Side-chain swaps in a nanobody against a bacterial PC4-like protein

The target, a bacterial transcriptional coactivator p15 (PC4) C-terminal domain-containing protein: MAETVEELTISYEEDGVVVTDELDKVILSKGAWATVLYKYRSWDKAKNGYGPVAFTIRRYRKQNGEYKQQSKFTISSEDQARKIIGALEGWIGKN

The starting nanobody: QVKLQESGGGLVQPGGSLRLSCASSVPLRGFHYMGWYRQAPGKQRELVAGINRSGRTYYADSVKGRFTISRDDAKNTVFLQMNSLTTEDTAVYYCNARWSGRDGSTSYWGQGTQVTVSS

A model of the two together, with the target as the first chain:
């Protein structure tokens, strides 16, 4: 388990294939609770290739010096992402 | 089987520079994260710098602007360039690499290399 937010990843490999391939991450907050936004792609075995880019937000709580995942929410498409961005910007104002 | 070997530590005067190397027995692209950690006597081990597979880097506040982590996939080596060293940087420096599979992650550590900053 990761002791720092910087070590956290959603990537993993199985049987020589990177099944979840983290392409980038943004640390939204860190501390006793950490929130990290990930950009990733998933291996699609049926297509023998990667699917489209997706995004996921993971929340972690630090327990006994290690971060443990508590929840996640996946933004499965660019369209969903654009709707979220538009709603948030409308409520809080653009900087 | 996976082995990490640090080199480049030593004695240096305040204000000096050192470059640490961490050679891997396997290709670096299999690791999703590599990092440098340090431990001074009587203190807990702390993160110094990290780099993920995408190339994003992370630094402890105490070393930002002075230290640079980098990787050379062709040489299977991760580097830590340390500039403007102070006595506060004296510690054993450890290389870390992380691999994740379906059933969890595995962490690999080098044996450490001593860095001593003293006049």
């Amino acid at each position: 388990m990761a002791e720092t937010v910087e070590e956290l990843t959603i990537s993993y490999e199985e049987d020589g294939v990177v099944v979840t391939d983290e392409l980038d991450k943004v640390i939204l907050s860190k501390g006793a609770w950490a929130t990290v936004l990930y950009k990733y792609r998933s291996w699609d075995k049926a297509k023998n290739g990667y699917g489209p880019v997706a995004f996921t937000i993971r929340r972690y709580r630090k327990q006994n010096g290690e971060y443990k995942q508590q929840s996640k929410f996946t933004i499965s498409s660019e369209d969903q992402a654009r709707k979220i961005i538009g709603a948030l910007e409308g409520w809080i104002g653009k900087n | 089987q996976v082995k990490l070997q640090e080199s480049g530590g030593g004695l240096v005067q305040p204000g000096g520079s050192l470059r640490l190397s961490c050679a891997s027995s396997v290709p670096l692209r299999g690791f999703h994260y590599m990092g440098w950690y340090r431990q001074a006597p009587g203190k807990q081990r702390e993160l110094v710098a990290g780099i993920n597979r995408s190339g994003r880097t992370y630094y402890a506040d105490s070393v930002k602007g002075r230290f640079t982590i980098s990787r050379d996939d062709a040489k299977n080596t991760v580097f830590l360039q340390m500039n403007s060293l102070t006595t506060e940087d004296t510690a054993v420096y450890y290389c870390n690499a992380r691999w994740s599979g379906r059933d969890g992650s595995t962490s690999y550590w080098g044996q450490g290399t001593q860095v001593t900053v003293s006049s």

The site spans the target's helical Glu6 and Glu7, loop residue Thr9, and strand residues including Tyr12, Glu13, Glu14, Asp21, Lys25 and Ile27. The nanobody meets it with all three CDR loops and part of its framework, and is numbered sequentially rather than by an antibody scheme. All structures and effects of sequence changes here are computed, not measured. Every swap is in the binder, and each variant is built on and compared with the baseline, the best design so far.

The first variant is p.Ser100Tyr, in CDR3, where the serine rests against target Tyr12 and forms a backbone-to-backbone hydrogen bond with target Glu13. Carrying this swap, the nanobody is predicted to be a weaker binder than the baseline. No reliable pose emerges, but a large ring may be hard to fit where the backbones lie so close.

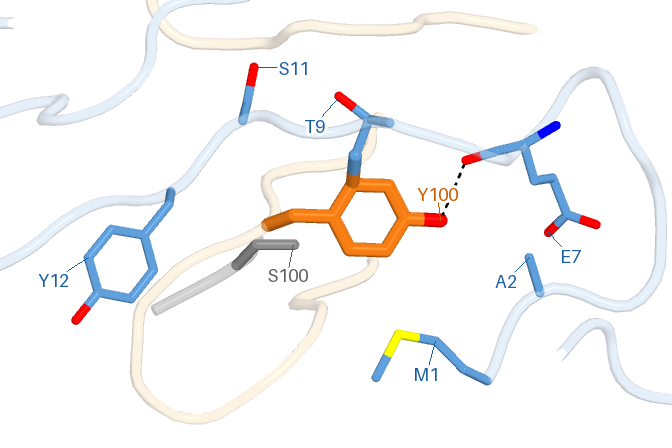
The p.Ser100Tyr swap near target Ser11 and Tyr12, with the old side chain gray, the new one orange and target residues blue. In every panel, a dashed line is a polar contact in that particular model; some don't hold up in repeat predictions, and the text doesn't count them.

The variant p.Ser100Arg/p.Arg102His changes the same serine along with a CDR3 arginine that forms a salt bridge with target Glu14. Given both swaps, the nanobody is expected to bind worse. Its placement is uncertain, and either crowding at 100 or the loss of a dependable positive charge at 102 could be responsible.

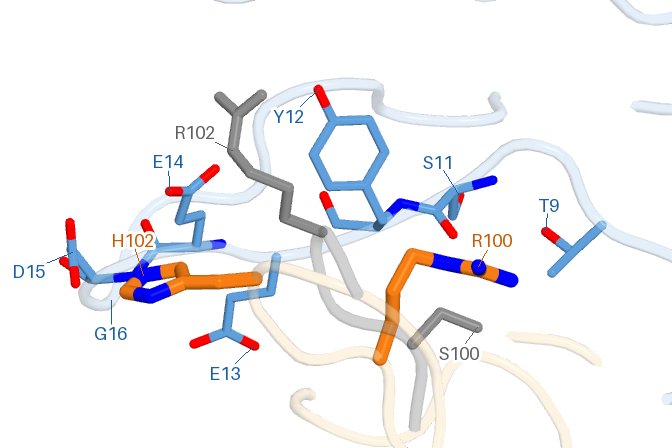
The p.Ser100Arg/p.Arg102His variant laid onto the baseline's pose, near target Tyr12, Glu13 and Glu14.

In CDR2, p.Arg56Gly removes a side chain that hydrogen-bonds to the backbone of target Lys25. Predicted affinity declines from the baseline. There is no trustworthy pose to inspect, though glycine gives up both reach and charge and may loosen the loop.

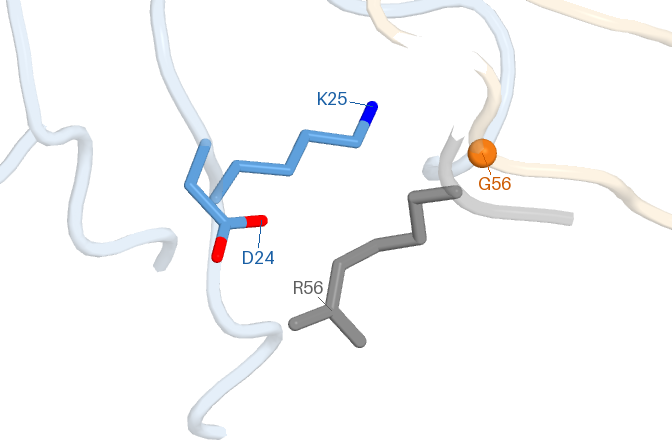
The p.Arg56Gly swap beside target Asp24 and Lys25.

Nearby, p.Tyr58Arg replaces a ring that lies against target Glu6, Lys25 and Ile27. With this swap, affinity is expected to decrease. The binding geometry is unresolved, but arginine may be a poor substitute for a flat packing surface, particularly beside a lysine.

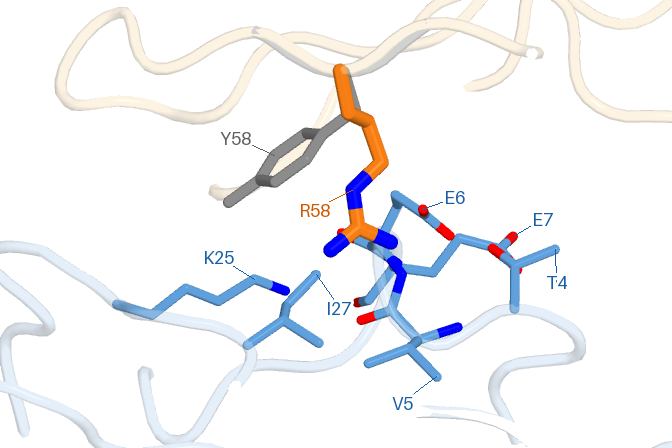
The p.Tyr58Arg variant laid onto the baseline's pose, near target Glu6, Lys25 and Ile27.

In CDR1, p.Tyr33Trp enlarges a ring that sits against target Glu6 and Glu7. Carrying it, the nanobody is predicted to be a stronger binder, and this becomes the baseline. Tryptophan touches the same glutamates, and its broader face may cover their aliphatic stems better. Elsewhere, binder Arg98 gains a hydrogen bond to the backbone of target Met1, while binder Leu47 leaves target Glu6 and binder Tyr58 leaves target Lys25 and Ile27.

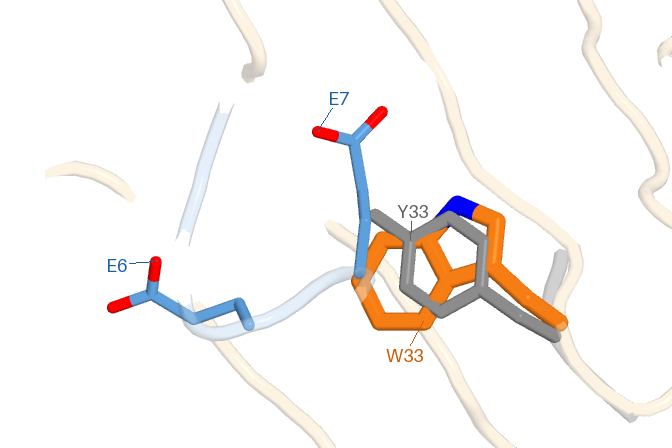
The p.Tyr33Trp swap against target Glu6 and Glu7.

The swap p.Ser100Asn returns to the serine beside target Tyr12 and Glu13. Given asparagine, the nanobody is expected to bind no differently, so the baseline stands. The serine's contacts survive, a hydrogen bond to the backbone of target Ser11 appears, and binder Tyr58 regains target Lys25. A compact polar residue seems to fit here, although extra contacts need not mean a better design.

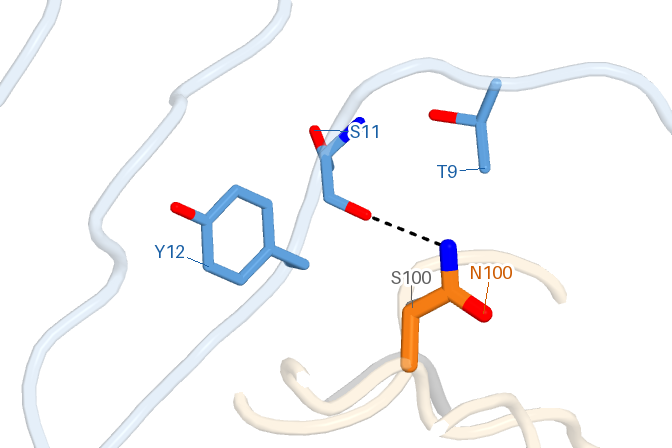
The p.Ser100Asn swap beside target Thr9, Ser11 and Tyr12.

The variant p.Arg98Ser/p.Arg102Phe replaces two CDR3 arginines. Arg98 hydrogen-bonds to the backbone of target Met1, while Arg102 lies against target Tyr12 and pairs with target Glu14. Predicted affinity falls far below the baseline, and no dependable pose is found. Removing two positive charges from an acidic site is a plausible cause, but the share of each swap is unknown.

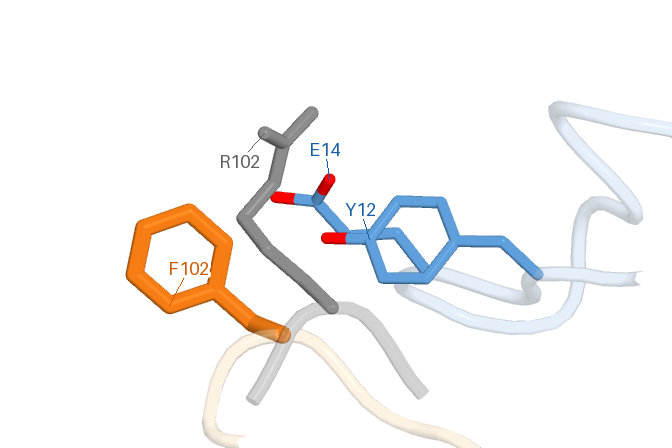
The p.Arg102Phe swap of this pair, near target Tyr12 and Glu14.

Between these arginines, p.Gly101Asp adds a side chain where glycine only grazes target Tyr12 and Glu13. With it, computed affinity decreases. Aspartate makes no closer contact, and although binder His32 picks up target Ser11, binder Arg56 loses its bond to target Lys25. The loop may need glycine's flexibility, and a negative charge is unlikely to help near glutamates.

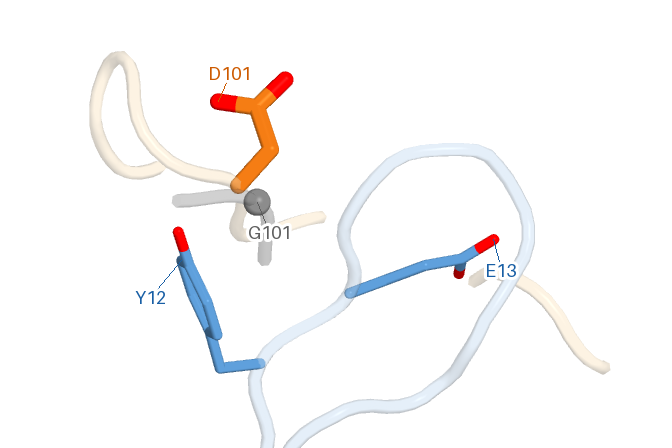
The p.Gly101Asp swap beside target Tyr12 and Glu13.

In CDR1, p.His32Tyr replaces a histidine resting on target Thr9. Carrying tyrosine, the nanobody is predicted to bind much as the baseline does, and the swap is not kept. The new ring also rests on Thr9, so it seems to do the same job. Added packing by binder Arg53, Tyr58 and Arg98, on target Val18, Lys25 and Glu7 respectively, brings no clear benefit.

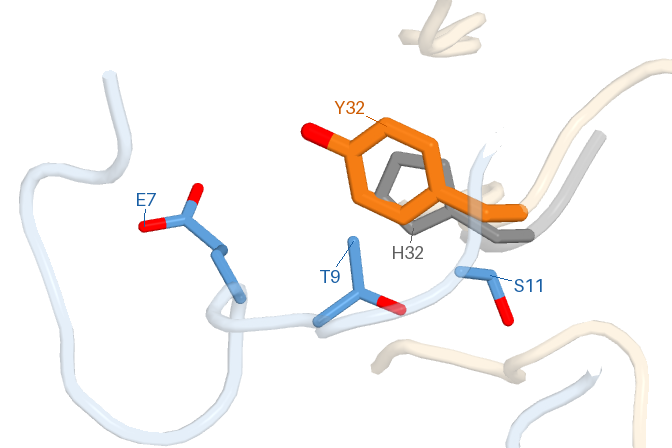
The p.His32Tyr swap near target Glu7, Thr9 and Ser11.

In CDR2, p.Ser54Arg lengthens a residue that just brushes target Leu23. Given this swap, the nanobody is expected to bind no differently, leaving the baseline in place. Arginine packs against Leu23 and forms a salt bridge with target Asp21, but it also approaches target Arg41. Attraction and repulsion may roughly cancel.

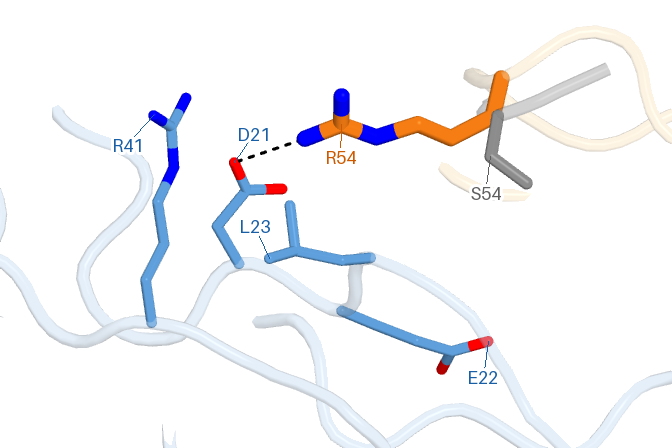
The p.Ser54Arg swap among target Asp21, Leu23 and Arg41.

The swap p.His32Phe again changes the histidine on target Thr9. Predicted affinity improves, and this variant becomes the baseline. Phenylalanine leaves Thr9 and settles against target Ser11, Tyr12, Glu13 and Val18. A wholly nonpolar ring can apparently occupy a patch that the more polar histidine and tyrosine do not settle into.

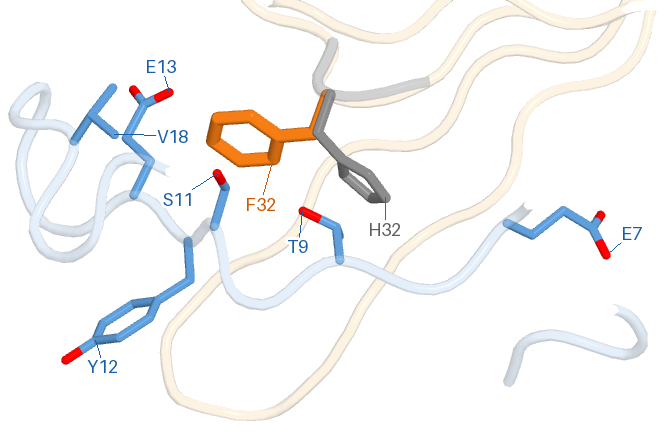
The p.His32Phe swap near target Thr9, Ser11, Tyr12, Glu13 and Val18.

In CDR3, p.Arg98Tyr replaces an arginine that now has a salt bridge with target Glu7 as well as its bond to the backbone of target Met1. With this swap, affinity is expected to decrease. Tyrosine makes neither interaction and leans on target Thr9, while binder Tyr37 stops packing against Glu7. The loss suggests that Glu7 is best met by a positive charge.

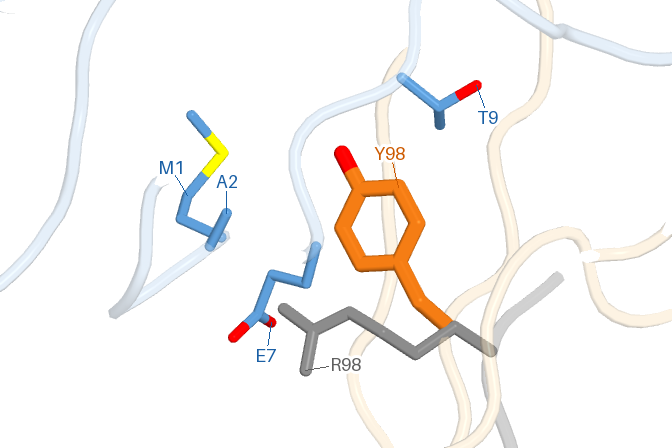
The p.Arg98Tyr swap near target Met1, Glu7 and Thr9.

The variant p.Ser54Pro/p.Arg98Lys changes the serine at the edge of target Leu23 and the arginine that engages target Met1 and Glu7. Carrying both, the nanobody is predicted to be a far stronger binder, and the pair enters the baseline. Proline packs against Leu23 and may stiffen CDR2. Lysine keeps the salt bridge and packs along Glu7, dropping the bond to Met1, while binder Arg56 lets go of the backbone of target Lys25. Neither swap is tested alone, so the gain belongs to the pair.

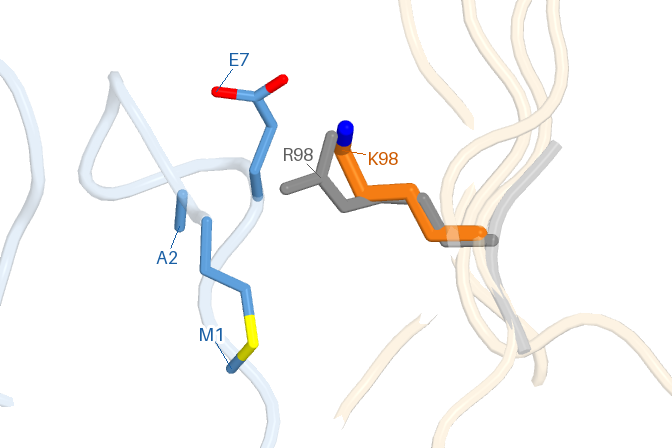
The p.Arg98Lys swap of this pair, near target Met1, Ala2 and Glu7.

In this baseline, binder Arg56 forms a salt bridge with target Asp24, and p.Arg56Gln removes its charge. Given glutamine, the nanobody is expected to bind worse. The amide still touches Asp24 and hydrogen-bonds to it, but a neutral partner seems a poor exchange for an ion pair. Together with the glycine result, this argues for a long, positive side chain here.

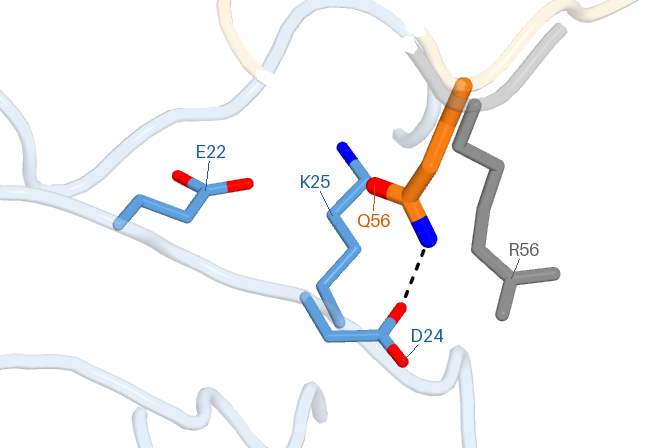
The p.Arg56Gln swap near target Glu22, Asp24 and Lys25.

The swap p.Arg102Gln makes the same substitution in CDR3, where arginine packs against target Glu14 and pairs with its charge. Predicted affinity declines from the baseline. Glutamine preserves the packing without the salt bridge, which points to the charge as the missing ingredient.

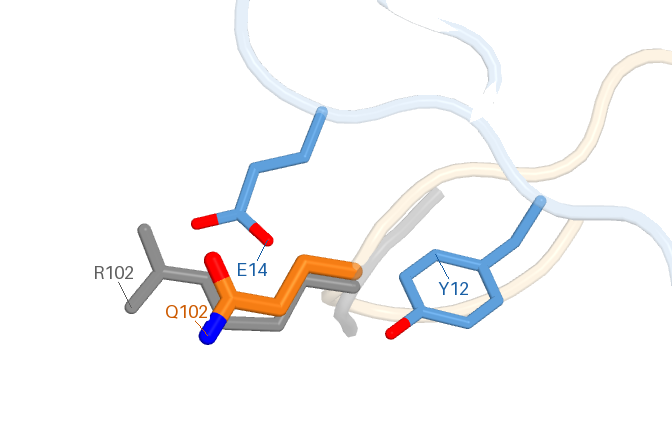
The p.Arg102Gln swap beside target Tyr12 and Glu14.

Next door, p.Gly101Thr puts a branched, neutral residue in place of the glycine that skims target Tyr12 and Glu13. With it, modelled affinity decreases. Threonine barely reaches the target either, and binder Trp99 loses its hydrogen bond to target Glu13, though binder Leu47 regains target Glu6. Since both acidic and neutral replacements fare poorly, the loop may depend on a backbone shape that glycine adopts most easily.

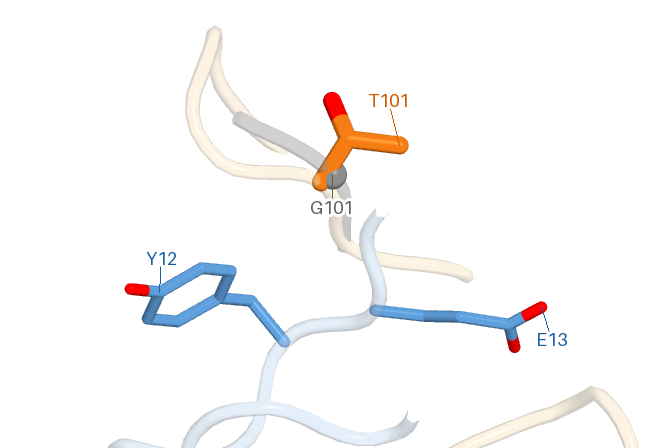
The p.Gly101Thr swap beside target Tyr12 and Glu13.

The swap p.Arg102Leu replaces the charged partner of target Glu14 with a hydrophobic residue. Carrying it, the nanobody is predicted to be a far weaker binder than the baseline. Leucine only grazes target Tyr12, Glu13 and Glu14, and binder Tyr58 slips off target Lys25. Losing the packing as well as the salt bridge may explain why the drop is larger than with glutamine.

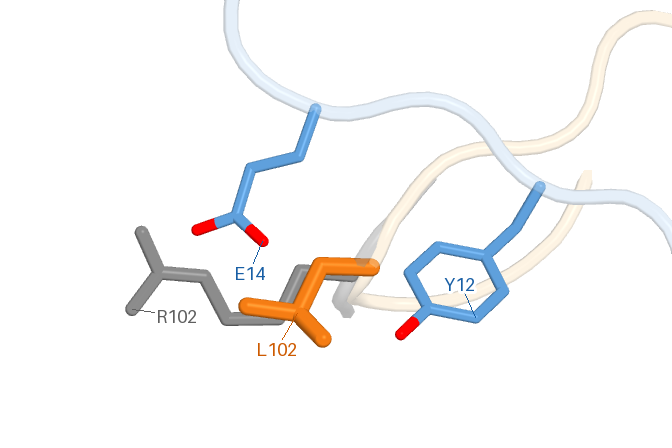
The p.Arg102Leu swap beside target Tyr12 and Glu14.

In CDR1, p.Phe32Tyr adds a hydroxyl to the ring nestled against target Ser11, Tyr12, Glu13 and Val18. Given this swap, the nanobody is expected to bind worse. The ring moves to target Thr9, where the earlier tyrosine also sat. Binder Ser100 gains a hydrogen bond to the backbone of target Ser11, and binder Tyr58 loses target Lys25. The hydroxyl is presumably too bulky or too polar for the patch that phenylalanine fills.

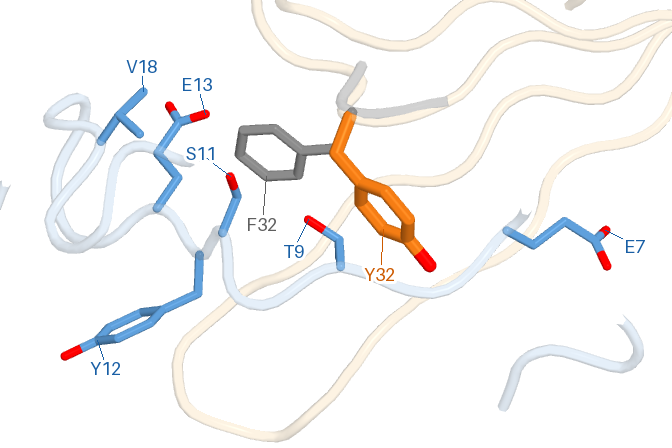
The p.Phe32Tyr swap near target Thr9, Ser11, Tyr12, Glu13 and Val18.

The best design overall is p.His32Phe/p.Tyr33Trp/p.Ser54Pro/p.Arg98Lys, which has a confidently modelled interface and is predicted to bind far better than the starting nanobody.

Its sequence: QVKLQESGGGLVQPGGSLRLSCASSVPLRGFFWMGWYRQAPGKQRELVAGINRPGRTYYADSVKGRFTISRDDAKNTVFLQMNSLTTEDTAVYYCNAKWSGRDGSTSYWGQGTQVTVSS

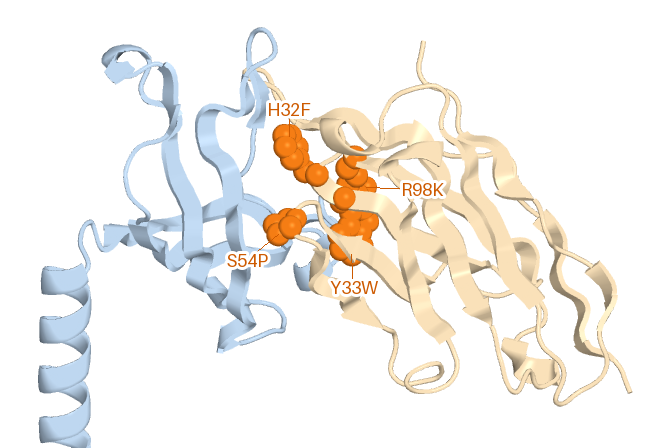
The final complex, with the target pale blue, the binder pale orange and the side chains that differ from the start as orange spheres.

Against this acidic site, the predictions favor positive side chains with specific partners: binder Lys98 with target Glu7, Arg102 with target Glu14 and Arg56 with target Asp24. Neutral replacements fare worse at all three positions. An added charge does not automatically help, as arginine at 54, close to target Arg41, shows.

They also favor aromatic packing: binder Phe32 on the patch formed by target Ser11, Tyr12, Glu13 and Val18, Trp33 over target Glu6 and Glu7, and Tyr58 against target Glu6 and Lys25. The untested binder residues Tyr37 and Trp99 hydrogen-bond to target Glu7 and Glu13 respectively. Binder Pro54 covers target Leu23, though its support comes only in combination with Lys98.

Where CDR3 meets the backbone of target Glu13, the predictions favor serine or asparagine at binder position 100, followed by glycine at 101. They argue against bulk at 100, a side chain at 101, a polar ring at 32, arginine at 58 and, especially, a hydrophobic residue in place of Arg102.